Mutating a minibinder against a retroviral aspartyl protease

The target is a retroviral aspartyl protease from the TACK group.

Target sequence: MGFAKAKFRVVGDSDAFEGVALVDSGAWYTVIDEGLARQLGVKYTGLSVTLTLFSGHRIACREGIINSVTLEEKTAPSELVAVCSINESIKGLLKKQEVEDRLVIGVHTLERLGYAIDVVAHKLIESPGILMI

Starting binder: GKKIRRILIIDFSFPKKDEKAEEYEKLIKEFLDFLRKKFRELAPGNAVEDGDYLQYSGIFIVNNSSKLEEVKERVKKLREKGIRVRVFLIEREV

Computed backbone of the complex, before any changes:
Amino acid sequence: MGFAKAKFRVVGDSDAFEGVALVDSGAWYTVIDEGLARQLGVKYTGLSVTLTLFSGHRIACREGIINSVTLEEKTAPSELVAVCSINESIKGLLKKQEVEDRLVIGVHTLERLGYAIDVVAHKLIESPGILMI
Amino acid sequence: GKKIRRILIIDFSFPKKDEKAEEYEKLIKEFLDFLRKKFRELAPGNAVEDGDYLQYSGIFIVNNSSKLEEVKERVKKLREKGIRVRVFLIEREV
């Protein structure tokens, strides 16, 4: 799969937001646009990160934490996110997919919600971006 | 050079109507307190509901990997009691 769509709900310190988001298996962090992050009240860890999104676009971001994330029917408390200024070209692509243009679900969140594997307890996948032990 | 940031994410879940739910919650909170003494906490382990389950999690910066062996042993004990525990160790260059 290149991409999927999923219903989501995110909760920050100040607000909650829900919709349908693109799921990008090539993005490590769930990405939240700076405007939406301000609305939610994201707490920042102080780390800056650079991400590569679904089209190969590289963007500079700030690592943050939201209070919970729900995809479809599964919820995880406290999730690491990347807060980025999503440019209009990327927002245009998201709008054409009829999904939220301020949030993209990444691999880390997927793995925590039901794709996070005790595979390590049985078999281990070793990768710089997928070390789940 | 580049330095590696190591993050431990640990998730716990159990059925909220389990007759042992109060015991599980107590054990999880004790384990999270243990982690707070060993590692820097990035996010609290507040509970959320996920259908019929309660979930807790914690996110910590791991500065000393030698302490992970005790974490693994404590995880094993929680699993033996019936608590679902998922452990994620994430490494990133920073």

All structures here are computer models, and every effect on binding is predicted from them rather than measured.

1. The first mutant carries R5→K, I7→S, V85→I and R92→Q, and it underperforms the starting design in silico. K5 keeps the salt bridge to target E63, and Q92 trades target W28 for contact with V49 and a hydrogen bond to Y29. Position 85 stays off the interface. Small, polar S7 only grazes target L80, which isoleucine rested against, a plausible cost. The starting design remains the incumbent.

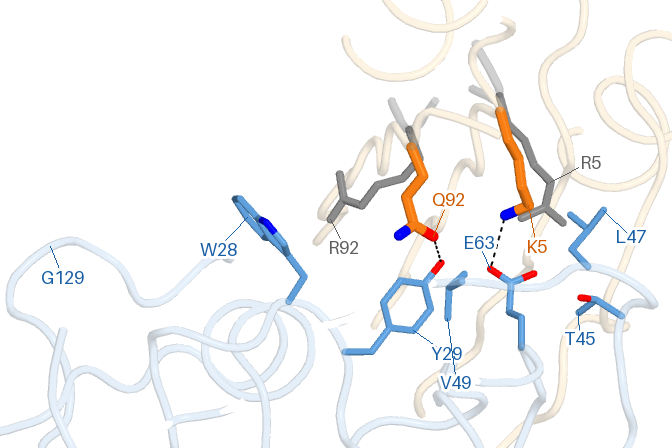
R92→Q and R5→K near target W28, Y29, L47 and E63, with old side chains gray, new ones orange and target residues blue. Dashes in these pictures mark polar contacts in a single prediction; the text counts only contacts that most of the models share.

2. With N46→R, Q55→I, I59→L and F88→M, predicted binding is improved. Long, positive R46 forms a salt bridge with target D13 and a hydrogen bond with N67, where asparagine did little. Flexible M88 touches target E111 as well as R112. These gains may outweigh the losses: I55 keeps target P77 but cannot hydrogen-bond to T75, and L59 keeps S78 but leaves L80. All four mutations pass into the new incumbent.

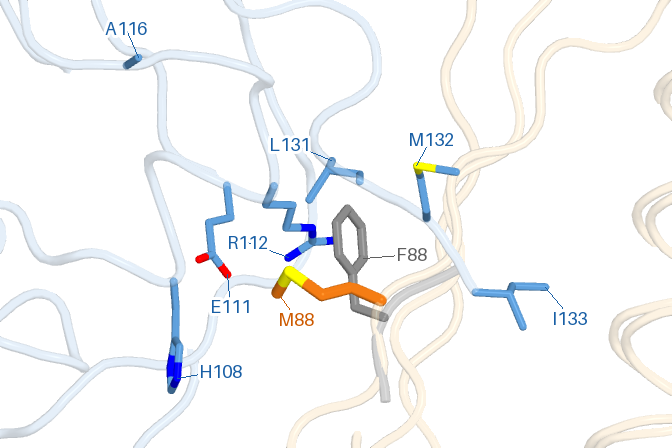
F88→M beside target H108, E111 and R112.

3. Combining A43→Q, I55→V, S57→G and R86→K gives a mutant that scores above the incumbent. Q43 and V55 retain their contacts with target I65 and P77, respectively. K86 moves its hydrogen bond from the target's R112 backbone to that of E111. G57 gives up most of serine's contacts, but its small size may let the neighboring strand settle closer, since binder V48 gains target A76 and binder D50 bonds to the T75 backbone. This mutant becomes the incumbent.

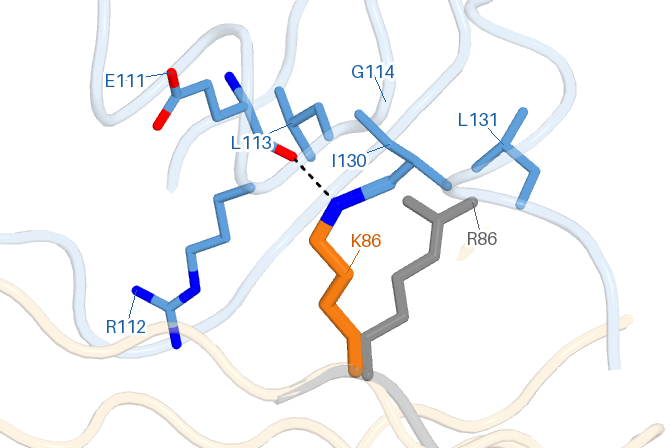
R86→K next to target E111, R112 and L113.

4. The pair I7→M and L42→Y is predicted to bind much more weakly. M7 still meets target L80, and the larger Y42 reaches T45 and I65. Elsewhere, binder R5 and V48 lose their contacts with target L47 and A76. The new side chains may disturb the fit, though the contacts do not clearly account for so large a drop.

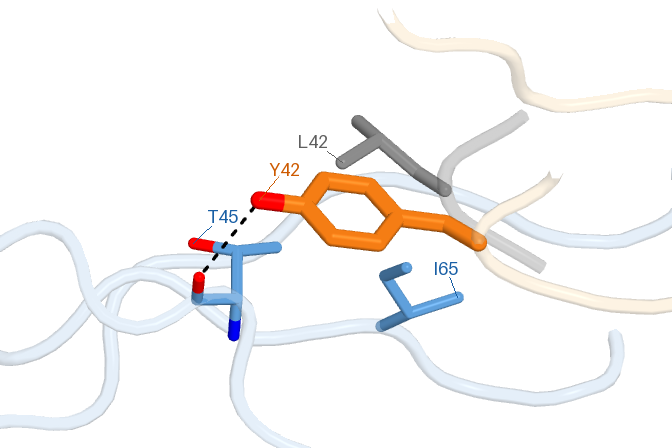
L42→Y by target T45 and I65.

5. After I7→V, G57→Q, K86→E and M88→F, predicted binding is sharply reduced. Q57 hydrogen-bonds to target P77 and S78, but the binder shifts, and its D50 leaves target K74 and T75. V7 hardly reaches target L80, F88 loses E111, and E86 cannot donate lysine's hydrogen bond to the E111 backbone. New bonds at one spot seem poor payment for losses across the interface.

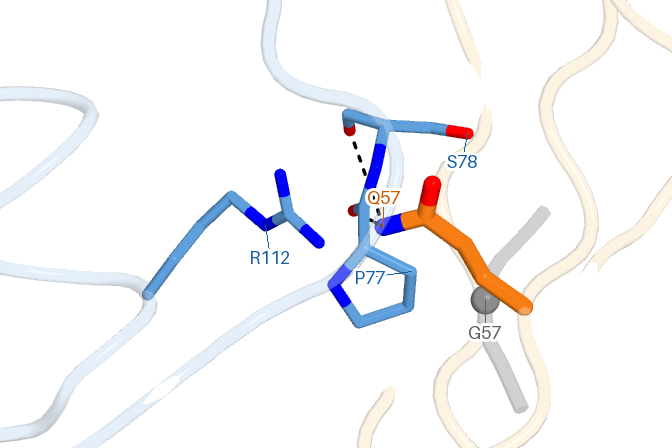
G57→Q with target P77, S78 and R112.

6. A mutant with I7→Y and D11→S scores below the incumbent. Y7 keeps target L80 and hydrogen-bonds to E63, but binder R5 loses its salt bridge to that same glutamate. Short, neutral S11 gives up the salt bridge to target R112. Losing these charge pairs probably costs more than the tyrosine supplies.

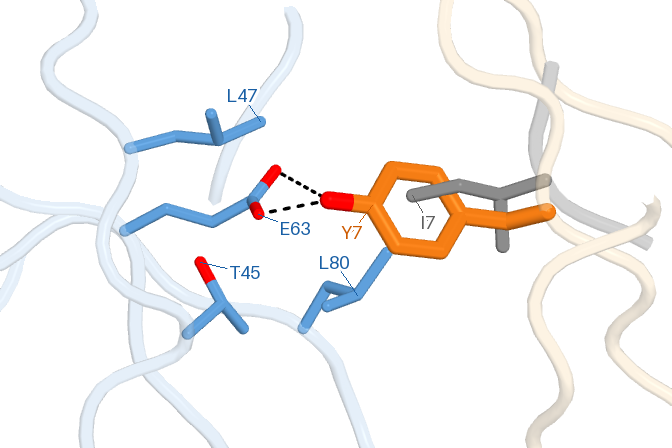
I7→Y among target L47, E63 and L80.

7. Predicted binding is essentially unchanged by R46→K, E49→K, R84→K and R92→T. Although still positive, K46 loses target D13 and N67, perhaps because it lacks arginine's reach and broad bonding head. T92 exchanges target W28 and H108 for a hydrogen bond to Y29 and contact with L47. Positions 49 and 84 contribute little before or after. A loss and a gain may be cancelling, and the incumbent stays.

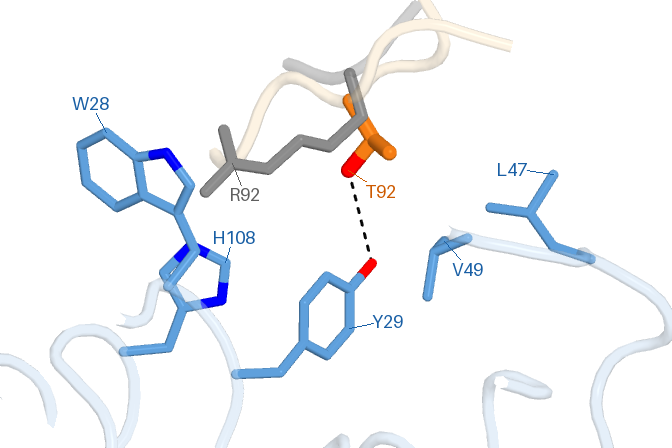
R92→T near target W28, Y29, L47 and H108.

8. The set R5→K, R46→N, R84→M and R92→F is predicted to bind far worse. K5 preserves arginine's contacts and M84 stays clear of the target. N46, however, forfeits target D13 and N67, while F92 loses W28 and H108 and has no polar group to offer Y29. Unlike in mutant 7, nothing at 92 appears to make up for the loss at 46.

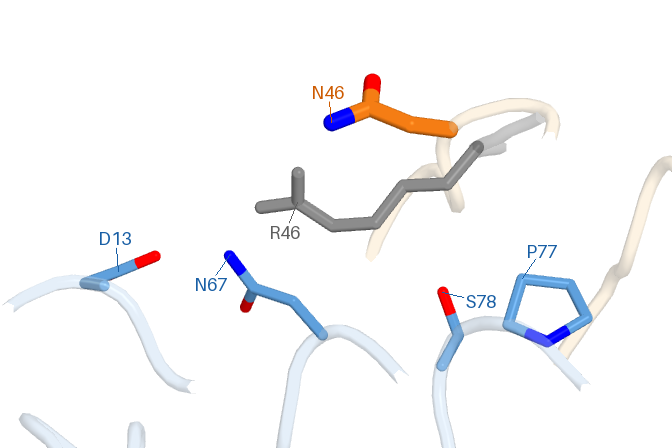
R46→N with target D13, N67, P77 and S78.

9. Together, F31→M, Q43→E, D50→F and R84→K underperform in silico. E43 gains a salt bridge with the target's K43 and a hydrogen bond to S78. F50 spreads over target T70, E73, K74 and T75 but loses aspartate's bond to the T75 backbone, and binder V48 slips off T75 and A76. Positions 31 and 84 do not engage the target. An aromatic ring may suit this polar stretch poorly.

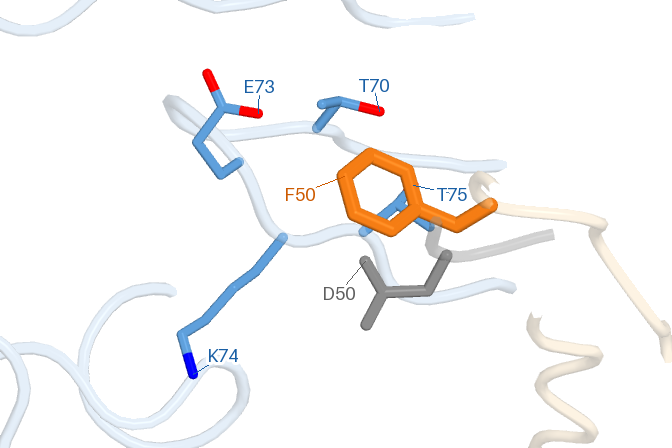
D50→F against target T70, E73, K74 and T75.

10. The mutant bearing I7→T, R46→K, M88→F and R92→T scores about level with the incumbent. T7, branched like isoleucine, maintains contact with target L80, and T92 again finds Y29 and L47. K46 again lets go of target D13 and N67. F88 still touches target E111 and R112, but binder K86 loses both. Gains and losses may balance, and none of these mutations is kept.

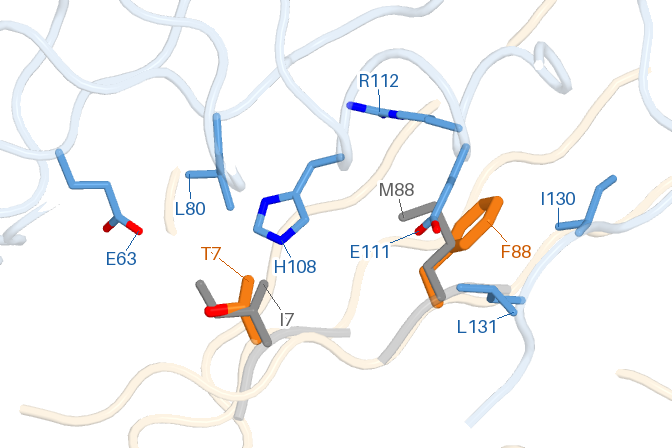
M88→F and I7→T with target L80, E111 and R112.

11. With R5→L and R92→E, the binder is predicted to bind more weakly. L5 still lies against target L47 but cannot form the salt bridge with E63. E92 hydrogen-bonds to target Y29, yet brings its negative charge close to E63. That glutamate thus loses a partner and gains a repelling neighbor, which likely explains the decline.

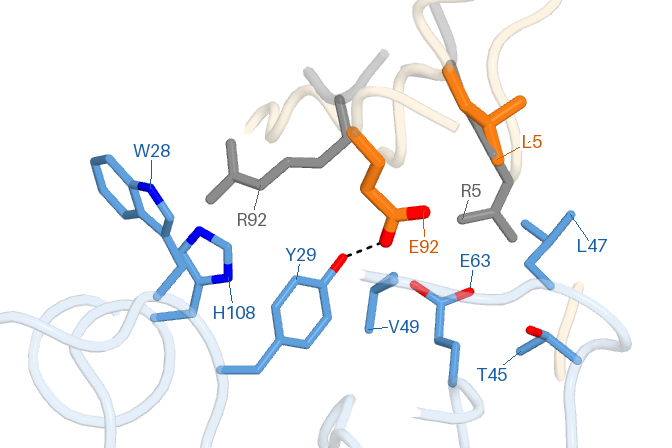
R92→E and R5→L around target Y29, L47 and E63.

12. On their own, I7→T and R92→T outperform the incumbent in silico. T7 takes over isoleucine's contact with target L80. T92 leaves target W28 and H108 to hydrogen-bond with Y29 and rest against L47, a mixed site that suits threonine's hydroxyl and methyl groups. Mutant 10 differs only in having K46 and F88, so keeping R46 and M88 helps, at least as a pair. Both threonines are carried forward in the new incumbent.

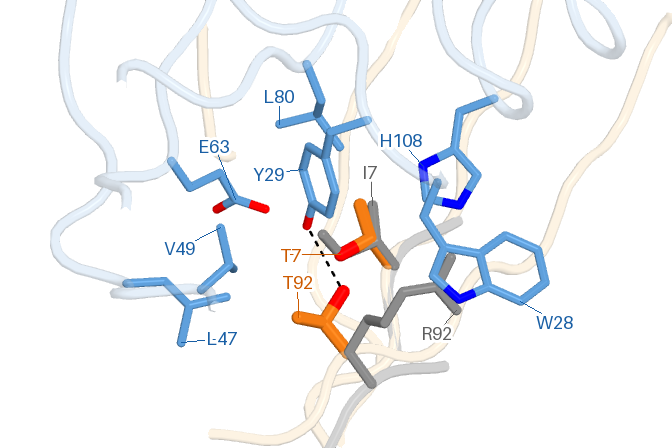
R92→T and I7→T beside target Y29, L47 and L80.

13. Introducing D11→K, Q43→T, M88→Q and T92→I leaves predicted binding greatly reduced. K11 bonds to the backbone of target R112, but replaces a salt bridge with a like charge. Q88 abandons target H108, E111 and R112 for L131, and binder K86 also loses R112. T43 keeps target I65, while I92 touches Y29 without hydrogen-bonding to it. The weakened hold around R112 is the likeliest cause.

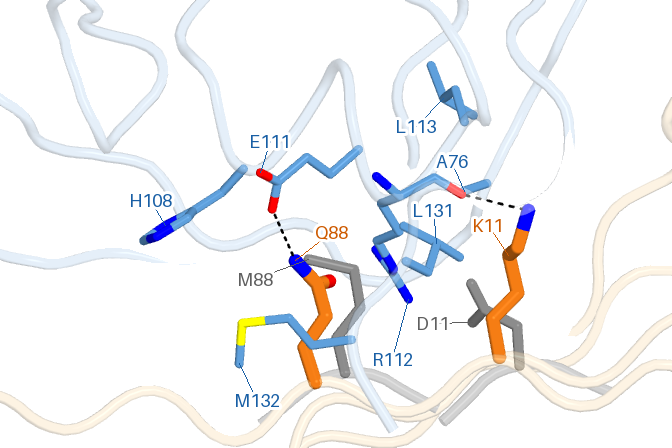
M88→Q and D11→K near target H108, E111, R112 and L131.

14. The combination I9→L, Q43→L, V87→A and E93→S scores far below the incumbent. L9 still touches target R112, and L43 keeps I65 while adding the target's K43. Positions 87 and 93 only skim the target in either form. The contacts do not explain this result. One possibility is that replacing isoleucine and valine, which both favor strands, unsettles the binder's own sheet.

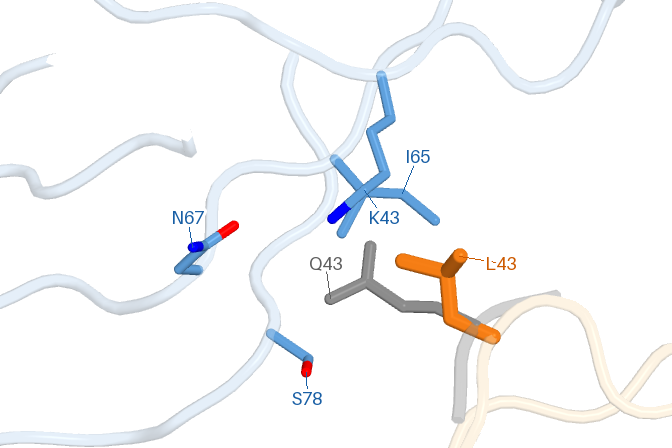
Q43→L by target K43, I65 and N67.

15. A binder with I9→S and I90→M is predicted to bind much worse. M90 keeps target H108 and extends to W28 and Y29. S9, however, is too short to lie along target R112 as isoleucine did. Removing that nonpolar support may be the larger effect, although neither mutation is tried alone.

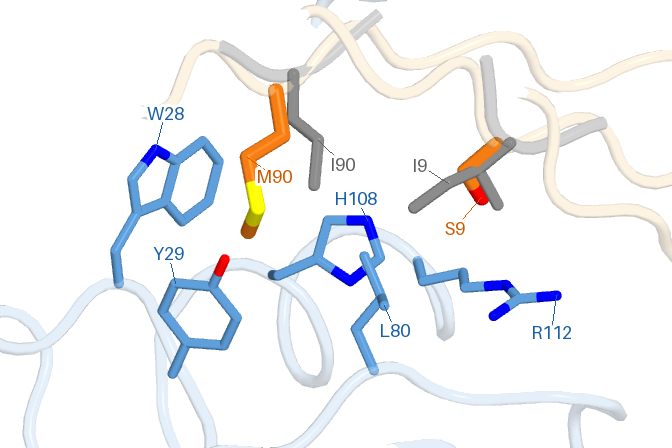
I90→M and I9→S with target W28, Y29, H108 and R112.

16. Paired, F31→M and D50→F underperform by a wide margin in silico. F50 touches target E73 and K74 but loses T75 and its backbone hydrogen bond. Binder V48 again leaves target A76, and binder K86 loses its bond to the R112 backbone. This echoes mutant 9, but both include F31→M, a helix mutation off the interface that could affect the fold, so F50 cannot take all the blame.

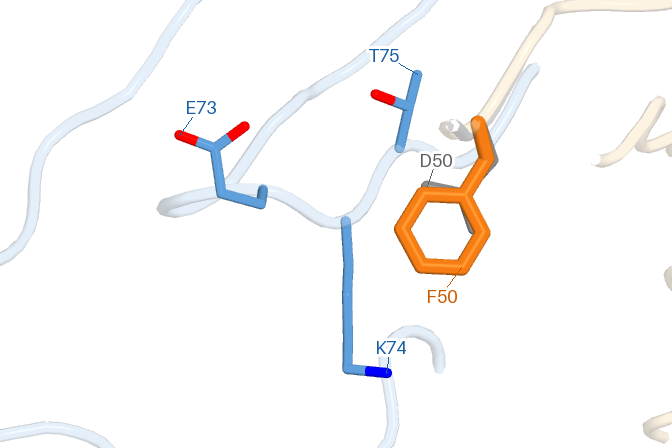
D50→F next to target E73, K74 and T75.

17. With R5→H, R46→D, D50→L and V94→F, the mutant scores far below the incumbent. The model cannot place this binder reliably, so its new contacts are unknown. The replaced residues supplied salt bridges to target E63 and D13, a hydrogen bond to T75 and contact with L47. Aspartate at 46 would also be expected to repel target D13.

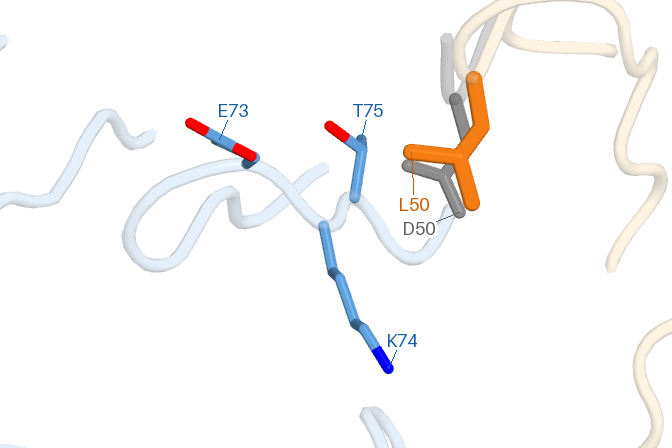
D50→L with target E73, K74 and T75.

The best design overall is mutant 12, which is predicted to bind far better than the starting design and has a confidently modelled interface. It differs from the start by I7→T, A43→Q, N46→R, Q55→V, S57→G, I59→L, R86→K, F88→M and R92→T.

Final binder: GKKIRRTLIIDFSFPKKDEKAEEYEKLIKEFLDFLRKKFRELQPGRAVEDGDYLVYGGLFIVNNSSKLEEVKERVKKLREKGIRVKVMLIETEV

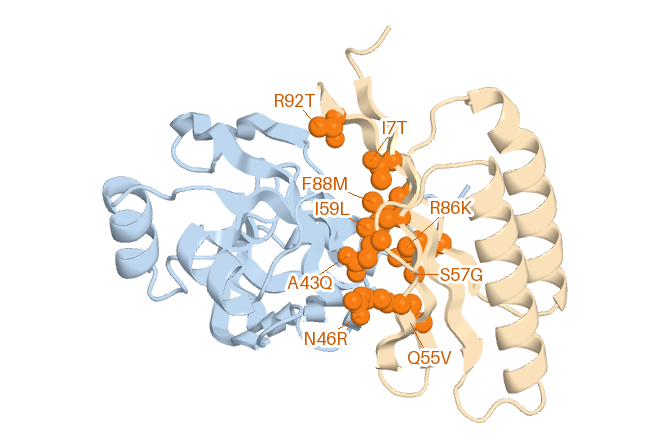
The final complex, with the target pale blue, the binder pale orange and side chains that differ from the start as orange spheres.

The predictions favor a binder whose strands match the target's charges, although every mutation was tried in company, so individual preferences are inferred. Binder R5 pairs with target E63, R46 with D13, and D11 with R112. Lysine keeps the salt bridge at position 5 but not at 46. Around target H108, E111 and R112, the favored design offers nonpolar I9, M88 and I90, with K86 bonding to the target's backbone.

Along target K74 to P77, the predictions favor hydrogen-bonding D50, compact V48 and V55, and glycine at 57. Binder Q43 and L59 cover target I65, while L59 and T7 meet L80. At the binder's end, T92 offers target Y29 a hydroxyl and joins V94 against L47.

The changes to avoid are those that break the salt bridges, put an acid near target E63 or D13, shrink position 9, or add bulk at 7, 42, 50 or 57. Mutants that gain local contacts while loosening others generally fare worse in these models.